Scientist: The starting design is a nanobody against a glyoxalase/bleomycin resistance-like N-terminal domain-containing protein, with each chain numbered sequentially.

Target: MKDAITWFDIPTEDFDRAVKFYSDILGQPIRVDTFMGQKLGFFPMDGMEGVGGDLVPPGMGNKPCANGTRVYLSCQGIIDEVIGRVEKSGGKIIAPKFKIGEMGWIAMIMDTEGNTVGLNSFK

Starting nanobody: QVQLVESGGGLVQAGGSLRLSCAASERTFSDYNMGWFRQAPGKEREFVAAISSSGKKTDYADSVKGRFTISRDNNKNTISLQMNSLKPEDTAVYYCAAFFGGGYRDGSPLFAHWGQGTQVTVSS

The predicted pose of the binder on its target:
Amino acid sequence: MKDAITWFDIPTEDFDRAVKFYSDILGQPIRVDTFMGQKLGFFPMDGMEGVGGDLVPPGMGNKPCANGTRVYLSCQGIIDEVIGRVEKSGGKIIAPKFKIGEMGWIAMIMDTEGNTVGLNSFK
Amino acid sequence: QVQLVESGGGLVQAGGSLRLSCAASERTFSDYNMGWFRQAPGKEREFVAAISSSGKKTDYADSVKGRFTISRDNNKNTISLQMNSLKPEDTAVYYCAAFFGGGYRDGSPLFAHWGQGTQVTVSS
Repeated sequence: MKDAITWFDIPTEDFDRAVKFYSDILGQPIRVDTFMGQKLGFFPMDGMEGVGGDLVPPGMGNKPCANGTRVYLSCQGIIDEVIGRVEKSGGKIIAPKFKIGEMGWIAMIMDTEGNTVGLNSFK
Repeated sequence: QVQLVESGGGLVQAGGSLRLSCAASERTFSDYNMGWFRQAPGKEREFVAAISSSGKKTDYADSVKGRFTISRDNNKNTISLQMNSLKPEDTAVYYCAAFFGGGYRDGSPLFAHWGQGTQVTVSS
């Protein structure tokens, strides 16, 4: 079986603001590139396999929303650092870190655009 | 936008070797995963080899494993494909690609920039 999804988009109202927010909290740059005439902000990945995603600019049919499908970003080994940067970077902590049994840690945040986003670290 | 130019293709006898190169136009070359893909006439493009942006991870199609080696030189903004023990079934146009997403093993990496291709012909 392949992954349950192949790609995710996180919509933005202010693309540059979102790029800065995610770069700041992850401690790694969001990589901006152009495909099909649109600037997209690519989340960093440590390899070639697995699911990646991007920040998308306004006008692509979806809008930031606090309610709905929630993406859980991989923060393996860095979830505490990411959480600690959220509020000073302009986001909000919606649910602080808690353990899901032996399967790992999650937290829920709101980004600068109004999306609710999960964070996950298995250890 | 990154531009990719392949070179090193040609005609070679079965059992021979070729080395393909792909030069990138962008100083941000090190941000991309890179790959080689190939397409024979009448067939879909297929995955050959890939190398991660750091150069620390590589992957190969089963049909080329042990015969082909991908490498990258981020200082020169190049990747290479050393092709040894070539067989007639390796005949194809070989494409270099720079990509961010997955799906490369199916021949269609997400969010990819493609080169123009270089022909490799292996005679029996």

How does it sit?

Colleague: Nothing here is measured in a lab: structures and outcomes alike are computed. In CDR3, Phe100, Phe111 and His113 cover a target patch formed by Trp7, Arg31, Asp33, Phe35, Leu40 and Phe42. In CDR1, Asp31 makes a salt bridge with target Arg31, and Tyr32 hydrogen-bonds to target Asp33. The binder's Asn33, Ala50, Ser52 and Tyr104 surround Met48 on a target loop.

Scientist: Each round is compared with the parent, the best design so far. Does binding get better or worse with leucine in place of Phe111?

Colleague: Worse, the prediction says. Leucine still touches target Trp7, Phe35, Leu40 and Phe42, but probably fills this largely aromatic pocket less well than a flat ring.

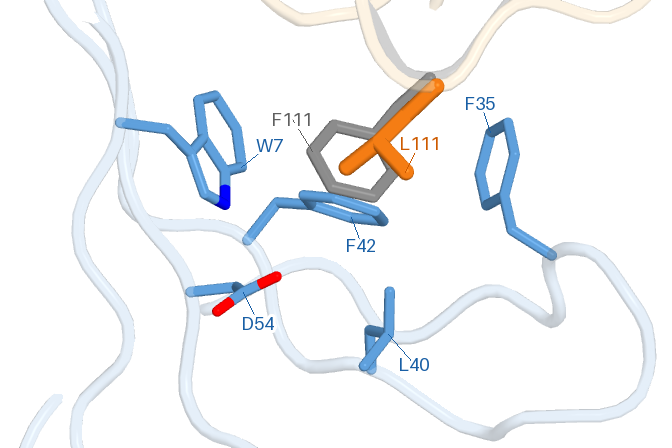
Leucine in place of Phe111 beside target Trp7, Phe35, Leu40 and Phe42, with the old side chain gray, the new one orange and target residues blue. Only one of the repeated predictions is pictured each time, with dashes for its possible hydrogen bonds; the text goes by what most predictions agree on, which may be fewer bonds.

Scientist: Up, down or flat: phenylalanine in place of Tyr32, threonine in place of Ile51, aspartate in place of Gly102 and aspartate in place of Phe111?

Colleague: Predicted binding goes far down, with no reliable pose. Burying a charge in the pocket is a plausible cause, but Tyr32 also loses its hydrogen-bonding hydroxyl, and the effects can't be separated.

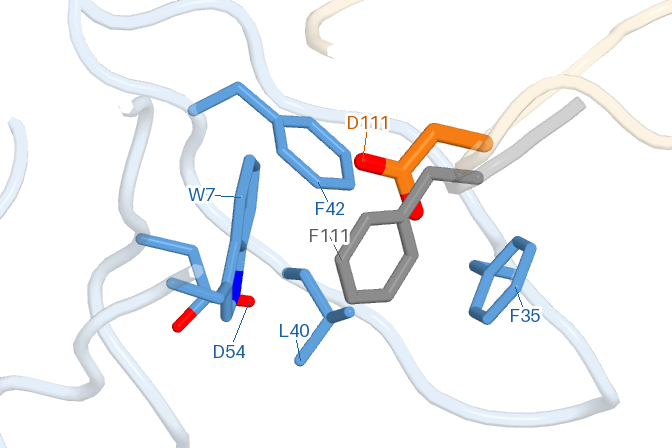
Aspartate in place of Phe111, with target Trp7, Phe35, Leu40 and Phe42.

Scientist: Imagine only valine in place of Ser52. How would affinity compare?

Colleague: Predicted affinity is comparable. Valine keeps the contact with target Met48 and adds Gly47, apparently to little benefit. The parent stays.

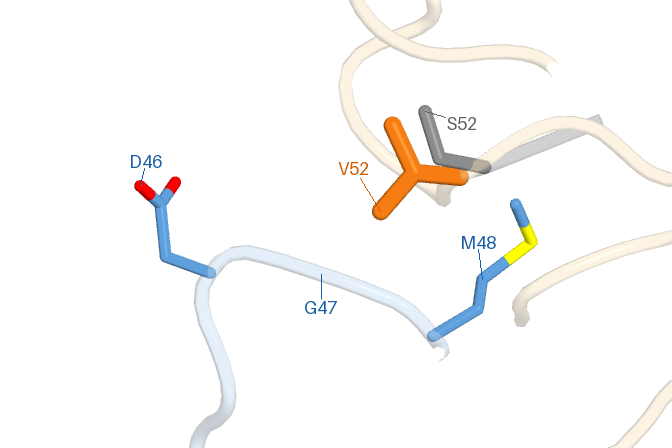
Valine in place of Ser52, with target Asp46, Gly47 and Met48.

Scientist: Good idea or bad: tryptophan in place of Asn33, tyrosine in place of Phe100, glycine in place of Ser108 and proline in place of Leu110?

Colleague: Good; predicted affinity rises, and this becomes the parent. Trp33 reaches target Gly47 as well as Met48, Tyr100 adds a hydrogen bond to target Asp33, and Pro110 settles against target Trp7. Gly108 makes no lasting contact. Binder Lys57 and Gly103 also gain hydrogen bonds to the target loop's backbone. No single substitution can take the credit.

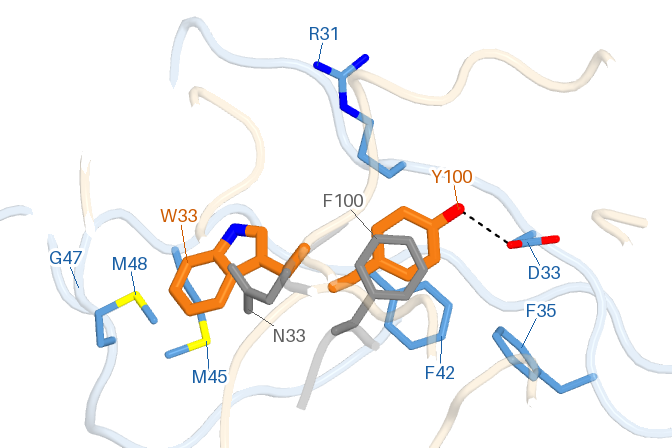
Tyrosine in place of Phe100 and tryptophan in place of Asn33, with target Asp33, Phe42, Gly47 and Met48.

Scientist: With glycine in place of Arg27, proline in place of Lys57, arginine in place of Tyr100 and leucine in place of Tyr104, does binding match, exceed or fall short of the parent's?

Colleague: It is predicted to fall far short, and no dependable pose emerges. All four original residues made polar contacts, including Arg27's salt bridge with target Asp33. Arginine at 100 would also bring positive charge near target Arg31. Any of these could contribute.

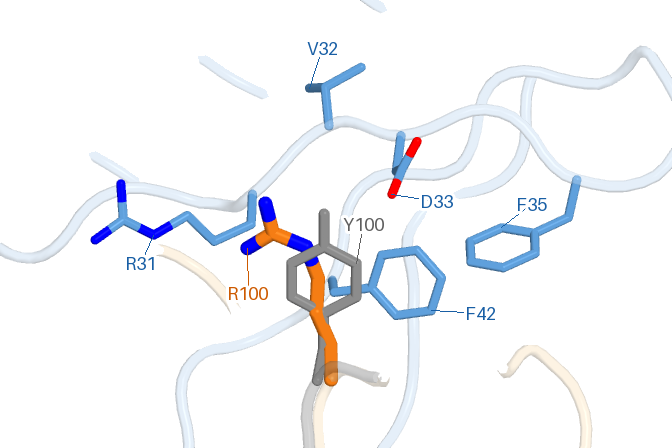
Arginine in place of Tyr100, laid onto the parent's pose, with target Arg31, Asp33, Phe35 and Phe42.

Scientist: Better or worse with arginine in place of Ser53?

Colleague: Most likely neither, as modelled. Serine had no stable contact, while arginine lies against target Arg31. Added packing and repulsion between like charges may cancel.

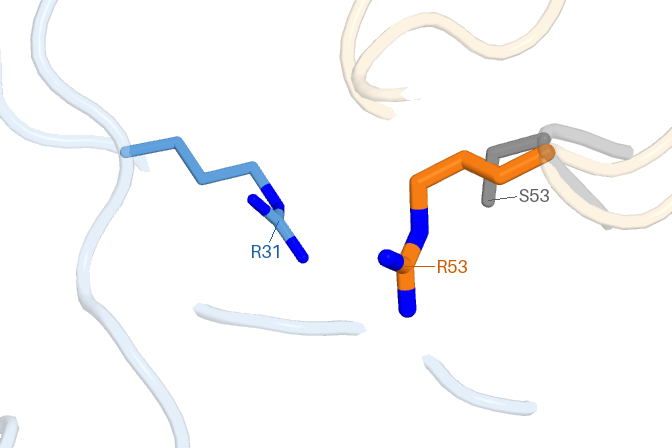
Arginine in place of Ser53, with target Arg31.

Scientist: Up, down or flat for tyrosine in place of Phe111?

Colleague: Flat, by prediction, so the parent stays. Tyrosine touches the same pocket residues, suggesting that the ring matters and the hydroxyl is simply tolerated.

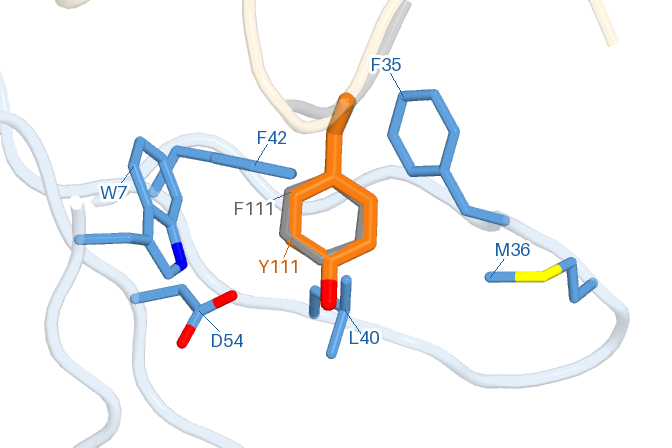
Tyrosine in place of Phe111, with target Trp7, Phe35, Leu40 and Phe42.

Scientist: Suppose we put glutamate in place of Asp31, valine in place of Tyr100, valine in place of Phe111 and methionine in place of Ala112. How does affinity compare?

Colleague: Much lower predicted affinity, without a trustworthy pose. Two central rings shrink to short branched side chains, probably leaving the target's aromatic patch poorly covered, though the other substitutions may contribute.

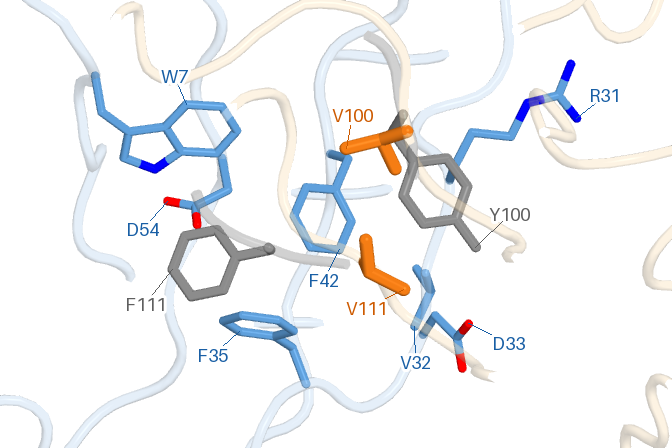
Valine in place of both Tyr100 and Phe111, with target Trp7, Asp33, Phe35 and Phe42.

Scientist: Is tyrosine in place of Gly102 a good idea or a bad one?

Colleague: Bad; predicted binding drops sharply. Glycine only grazed the target loop, whereas tyrosine presses against target Trp7, Met45 and Val51. But neighboring Gly103 loses its backbone hydrogen bond with target Gly50, so the bulk may disturb how the loops meet.

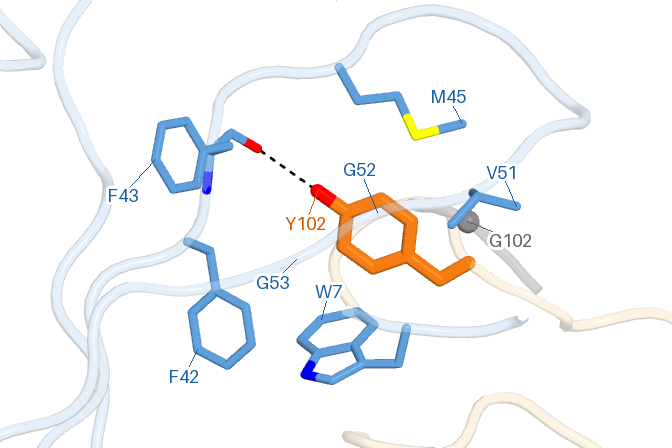
Tyrosine in place of Gly102, with target Trp7, Met45 and Val51.

Scientist: Does binding hold, exceed the parent's or fall short with isoleucine in place of Arg27, lysine in place of Tyr32, leucine in place of Trp33 and methionine in place of Phe111?

Colleague: It falls well short in the prediction. Positions 27 and 32 lose their polar bonds to target Asp33, Leu33 no longer reaches target Gly47, and Met111 misses target Leu40. The Lys57 and Gly103 hydrogen bonds go too, so the losses span the interface.

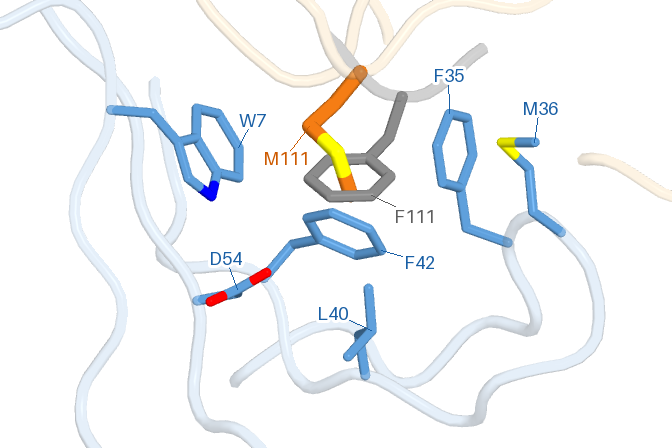
Methionine in place of Phe111, with target Trp7, Phe35, Leu40 and Phe42.

Scientist: Better or worse with asparagine in place of Trp33, leucine in place of Tyr100, arginine in place of Gly108 and leucine in place of Pro110?

Colleague: Worse, most likely, going by the prediction. Asn33 gains a hydrogen bond to target Gly47's backbone, but Leu100 keeps only target Phe42, Leu110 merely brushes target Trp7, and Arg108 finds no steady partner. Thinner coverage of the aromatic patch may outweigh the gain.

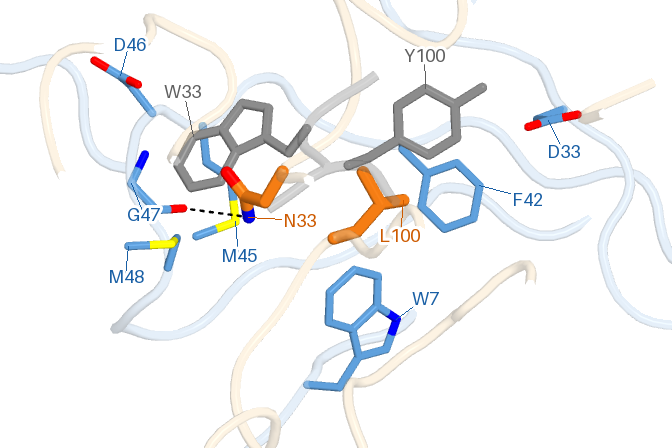
Leucine in place of Tyr100 and asparagine in place of Trp33, with target Asp33, Phe42, Gly47 and Met48.

Scientist: Up, down or flat: glycine in place of Asp31, aspartate in place of Ser52, phenylalanine in place of Tyr100 and lysine in place of Gly102?

Colleague: Predicted binding is far down, and the pose moves. Lys102 forms a salt bridge with target Asp3, and Asp52 meets target Gly47 and Met48. However, the salt bridge to target Arg31 disappears, Phe100 retains only target Phe42, and Lys57 and Gly103 lose their hydrogen bonds. The new contacts apparently don't compensate.

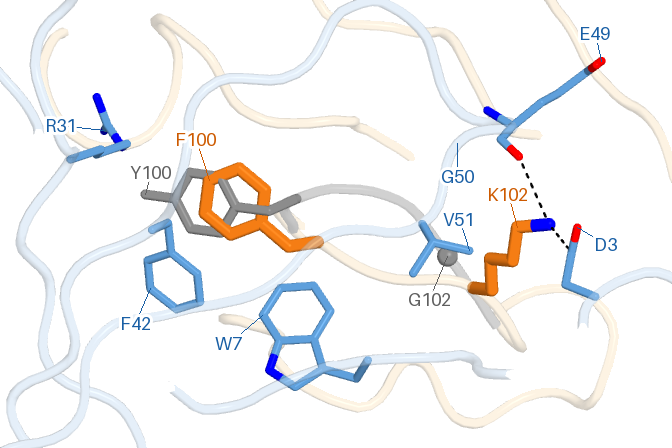
Phenylalanine in place of Tyr100 and lysine in place of Gly102, with the parent laid onto the new pose near target Asp3, Phe42 and Val51.

Scientist: Imagine arginine in place of Ser53, histidine in place of Tyr100, asparagine in place of Tyr104 and tyrosine in place of Phe111. How would affinity compare?

Colleague: Higher predicted affinity, making this the new parent. His100 keeps the hydrogen bond to target Asp33 and the contact with Phe42. Asn104 lets go of target Met48, which binder Phe47 and Ala50 now touch. Arg53 and Tyr111 sit as they did when each was neutral alone. That points to positions 100 and 104, or to the combination, but the contacts don't clearly explain the gain.

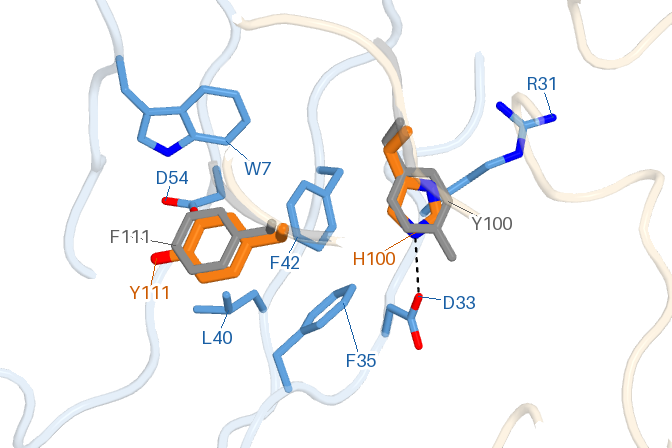
Histidine in place of Tyr100 and tyrosine in place of Phe111, with target Trp7, Asp33, Phe35 and Phe42.

Scientist: Good idea or bad: asparagine in place of Trp33, by itself?

Colleague: Good; predicted affinity rises, and the parent now carries it. Tryptophan only leaned on the target loop, whereas asparagine hydrogen-bonds to the backbone of Met45 and Gly47. Binder Ser52 and Arg53 gain hydrogen bonds to target Asp46. A small amide seems to suit this exposed backbone, although it came in with a losing group earlier and left with a winning one.

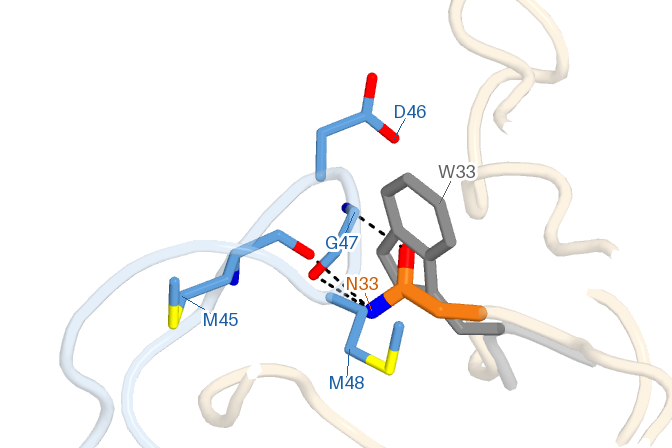
Asparagine in place of Trp33, with target Met45, Asp46, Gly47 and Met48.

Scientist: Does binding match, exceed or fall short of the parent's with asparagine in place of Ser54, valine in place of Phe99, tryptophan in place of His100 and isoleucine in place of Asn104?

Colleague: It is expected to fall far short, with no credible pose. Ser54 bonded to target Asp46, Phe99 rested on target Met48, and His100 bonded to target Asp33. Tryptophan may be too large at 100, but several contacts are at stake together.

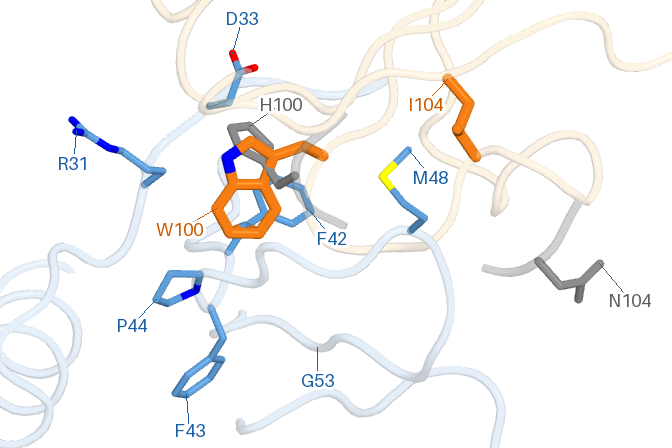
Tryptophan in place of His100 and isoleucine in place of Asn104, with target Arg31, Asp33, Phe42 and Met48.

Scientist: Better or worse with tryptophan in place of Gly102?

Colleague: Worse, as modelled. Tryptophan covers target Met45 and Met48 and trades glycine's backbone hydrogen bond with Met48 for one with Gly52. Binder Ser52 loses its bond to target Asp46. As with tyrosine, bulk here seems to unsettle other contacts with the loop.

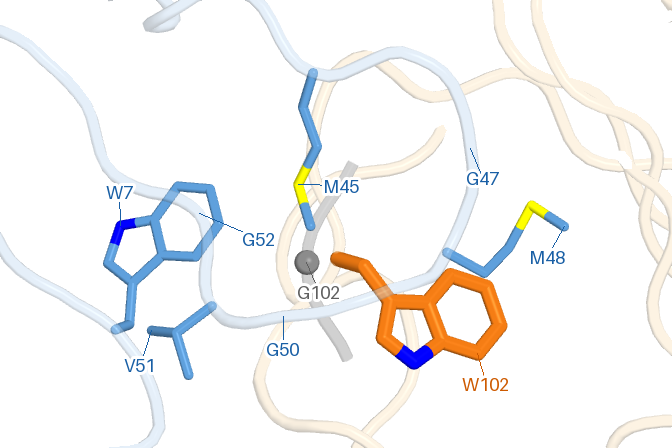
Tryptophan in place of Gly102, with target Met45, Met48 and Gly52.

Scientist: Up, down or flat: leucine in place of Asp31, glycine in place of Ser52, tyrosine in place of Gly101 and arginine in place of Gly108?

Colleague: Far down, by prediction. Leu31 can't form the salt bridge with target Arg31, Gly52 loses serine's bond to target Asp46, and Arg108 has no stable contact. Tyr101 reaches target Trp7, Met45 and Val51, but binder Gly102 and Gly103 lose backbone hydrogen bonds. Crowding may again contribute.

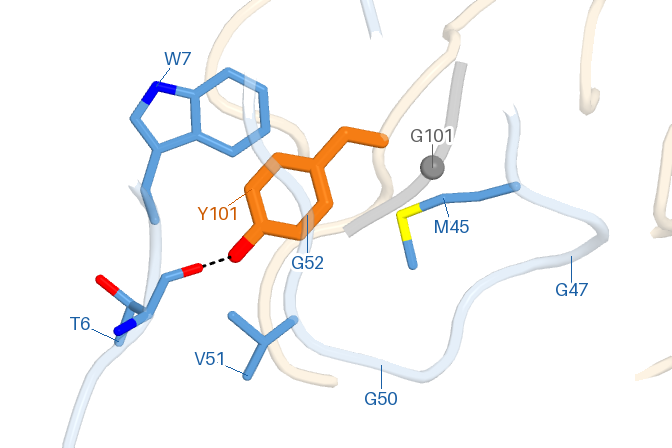
Tyrosine in place of Gly101, with target Thr6, Trp7, Met45 and Val51.

Scientist: Which design comes out best?

Colleague: The parent from round fourteen, with a confidently modelled interface and far better predicted binding than the start. It carries Arg53, His100, Asn104, Gly108, Pro110 and Tyr111, with Asn33 restored.

Final nanobody: QVQLVESGGGLVQAGGSLRLSCAASERTFSDYNMGWFRQAPGKEREFVAAISRSGKKTDYADSVKGRFTISRDNNKNTISLQMNSLKPEDTAVYYCAAFHGGGNRDGGPPYAHWGQGTQVTVSS

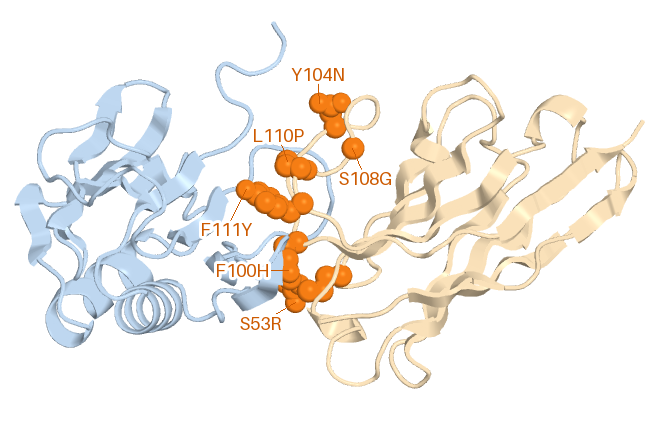
The final complex, with the target pale blue, the binder pale orange and side chains that differ from the start as orange spheres.

Scientist: So what does this target want from a binder?

Colleague: The predictions favor phenylalanine or tyrosine at binder position 111, filling the pocket of target Trp7, Phe35, Leu40 and Phe42, with Pro110 alongside. At 100 they favor a ring that can hydrogen-bond to target Asp33, histidine or tyrosine, although that position only ever changed alongside others. The best design also keeps Asp31 paired with target Arg31, and Tyr32 and His113 bonded to target Asp33.

For the target loop from Met45 to Gly50, they favor small hydrogen-bonding partners: Asn33, Ser52, Ser54 and the backbones of Gly102 and Gly103, while Phe47 and Phe99 cover target Met48. They argue against losing the ring at 111, adding bulk at 102 and possibly 101, or trading the loop's hydrogen bonds for extra packing.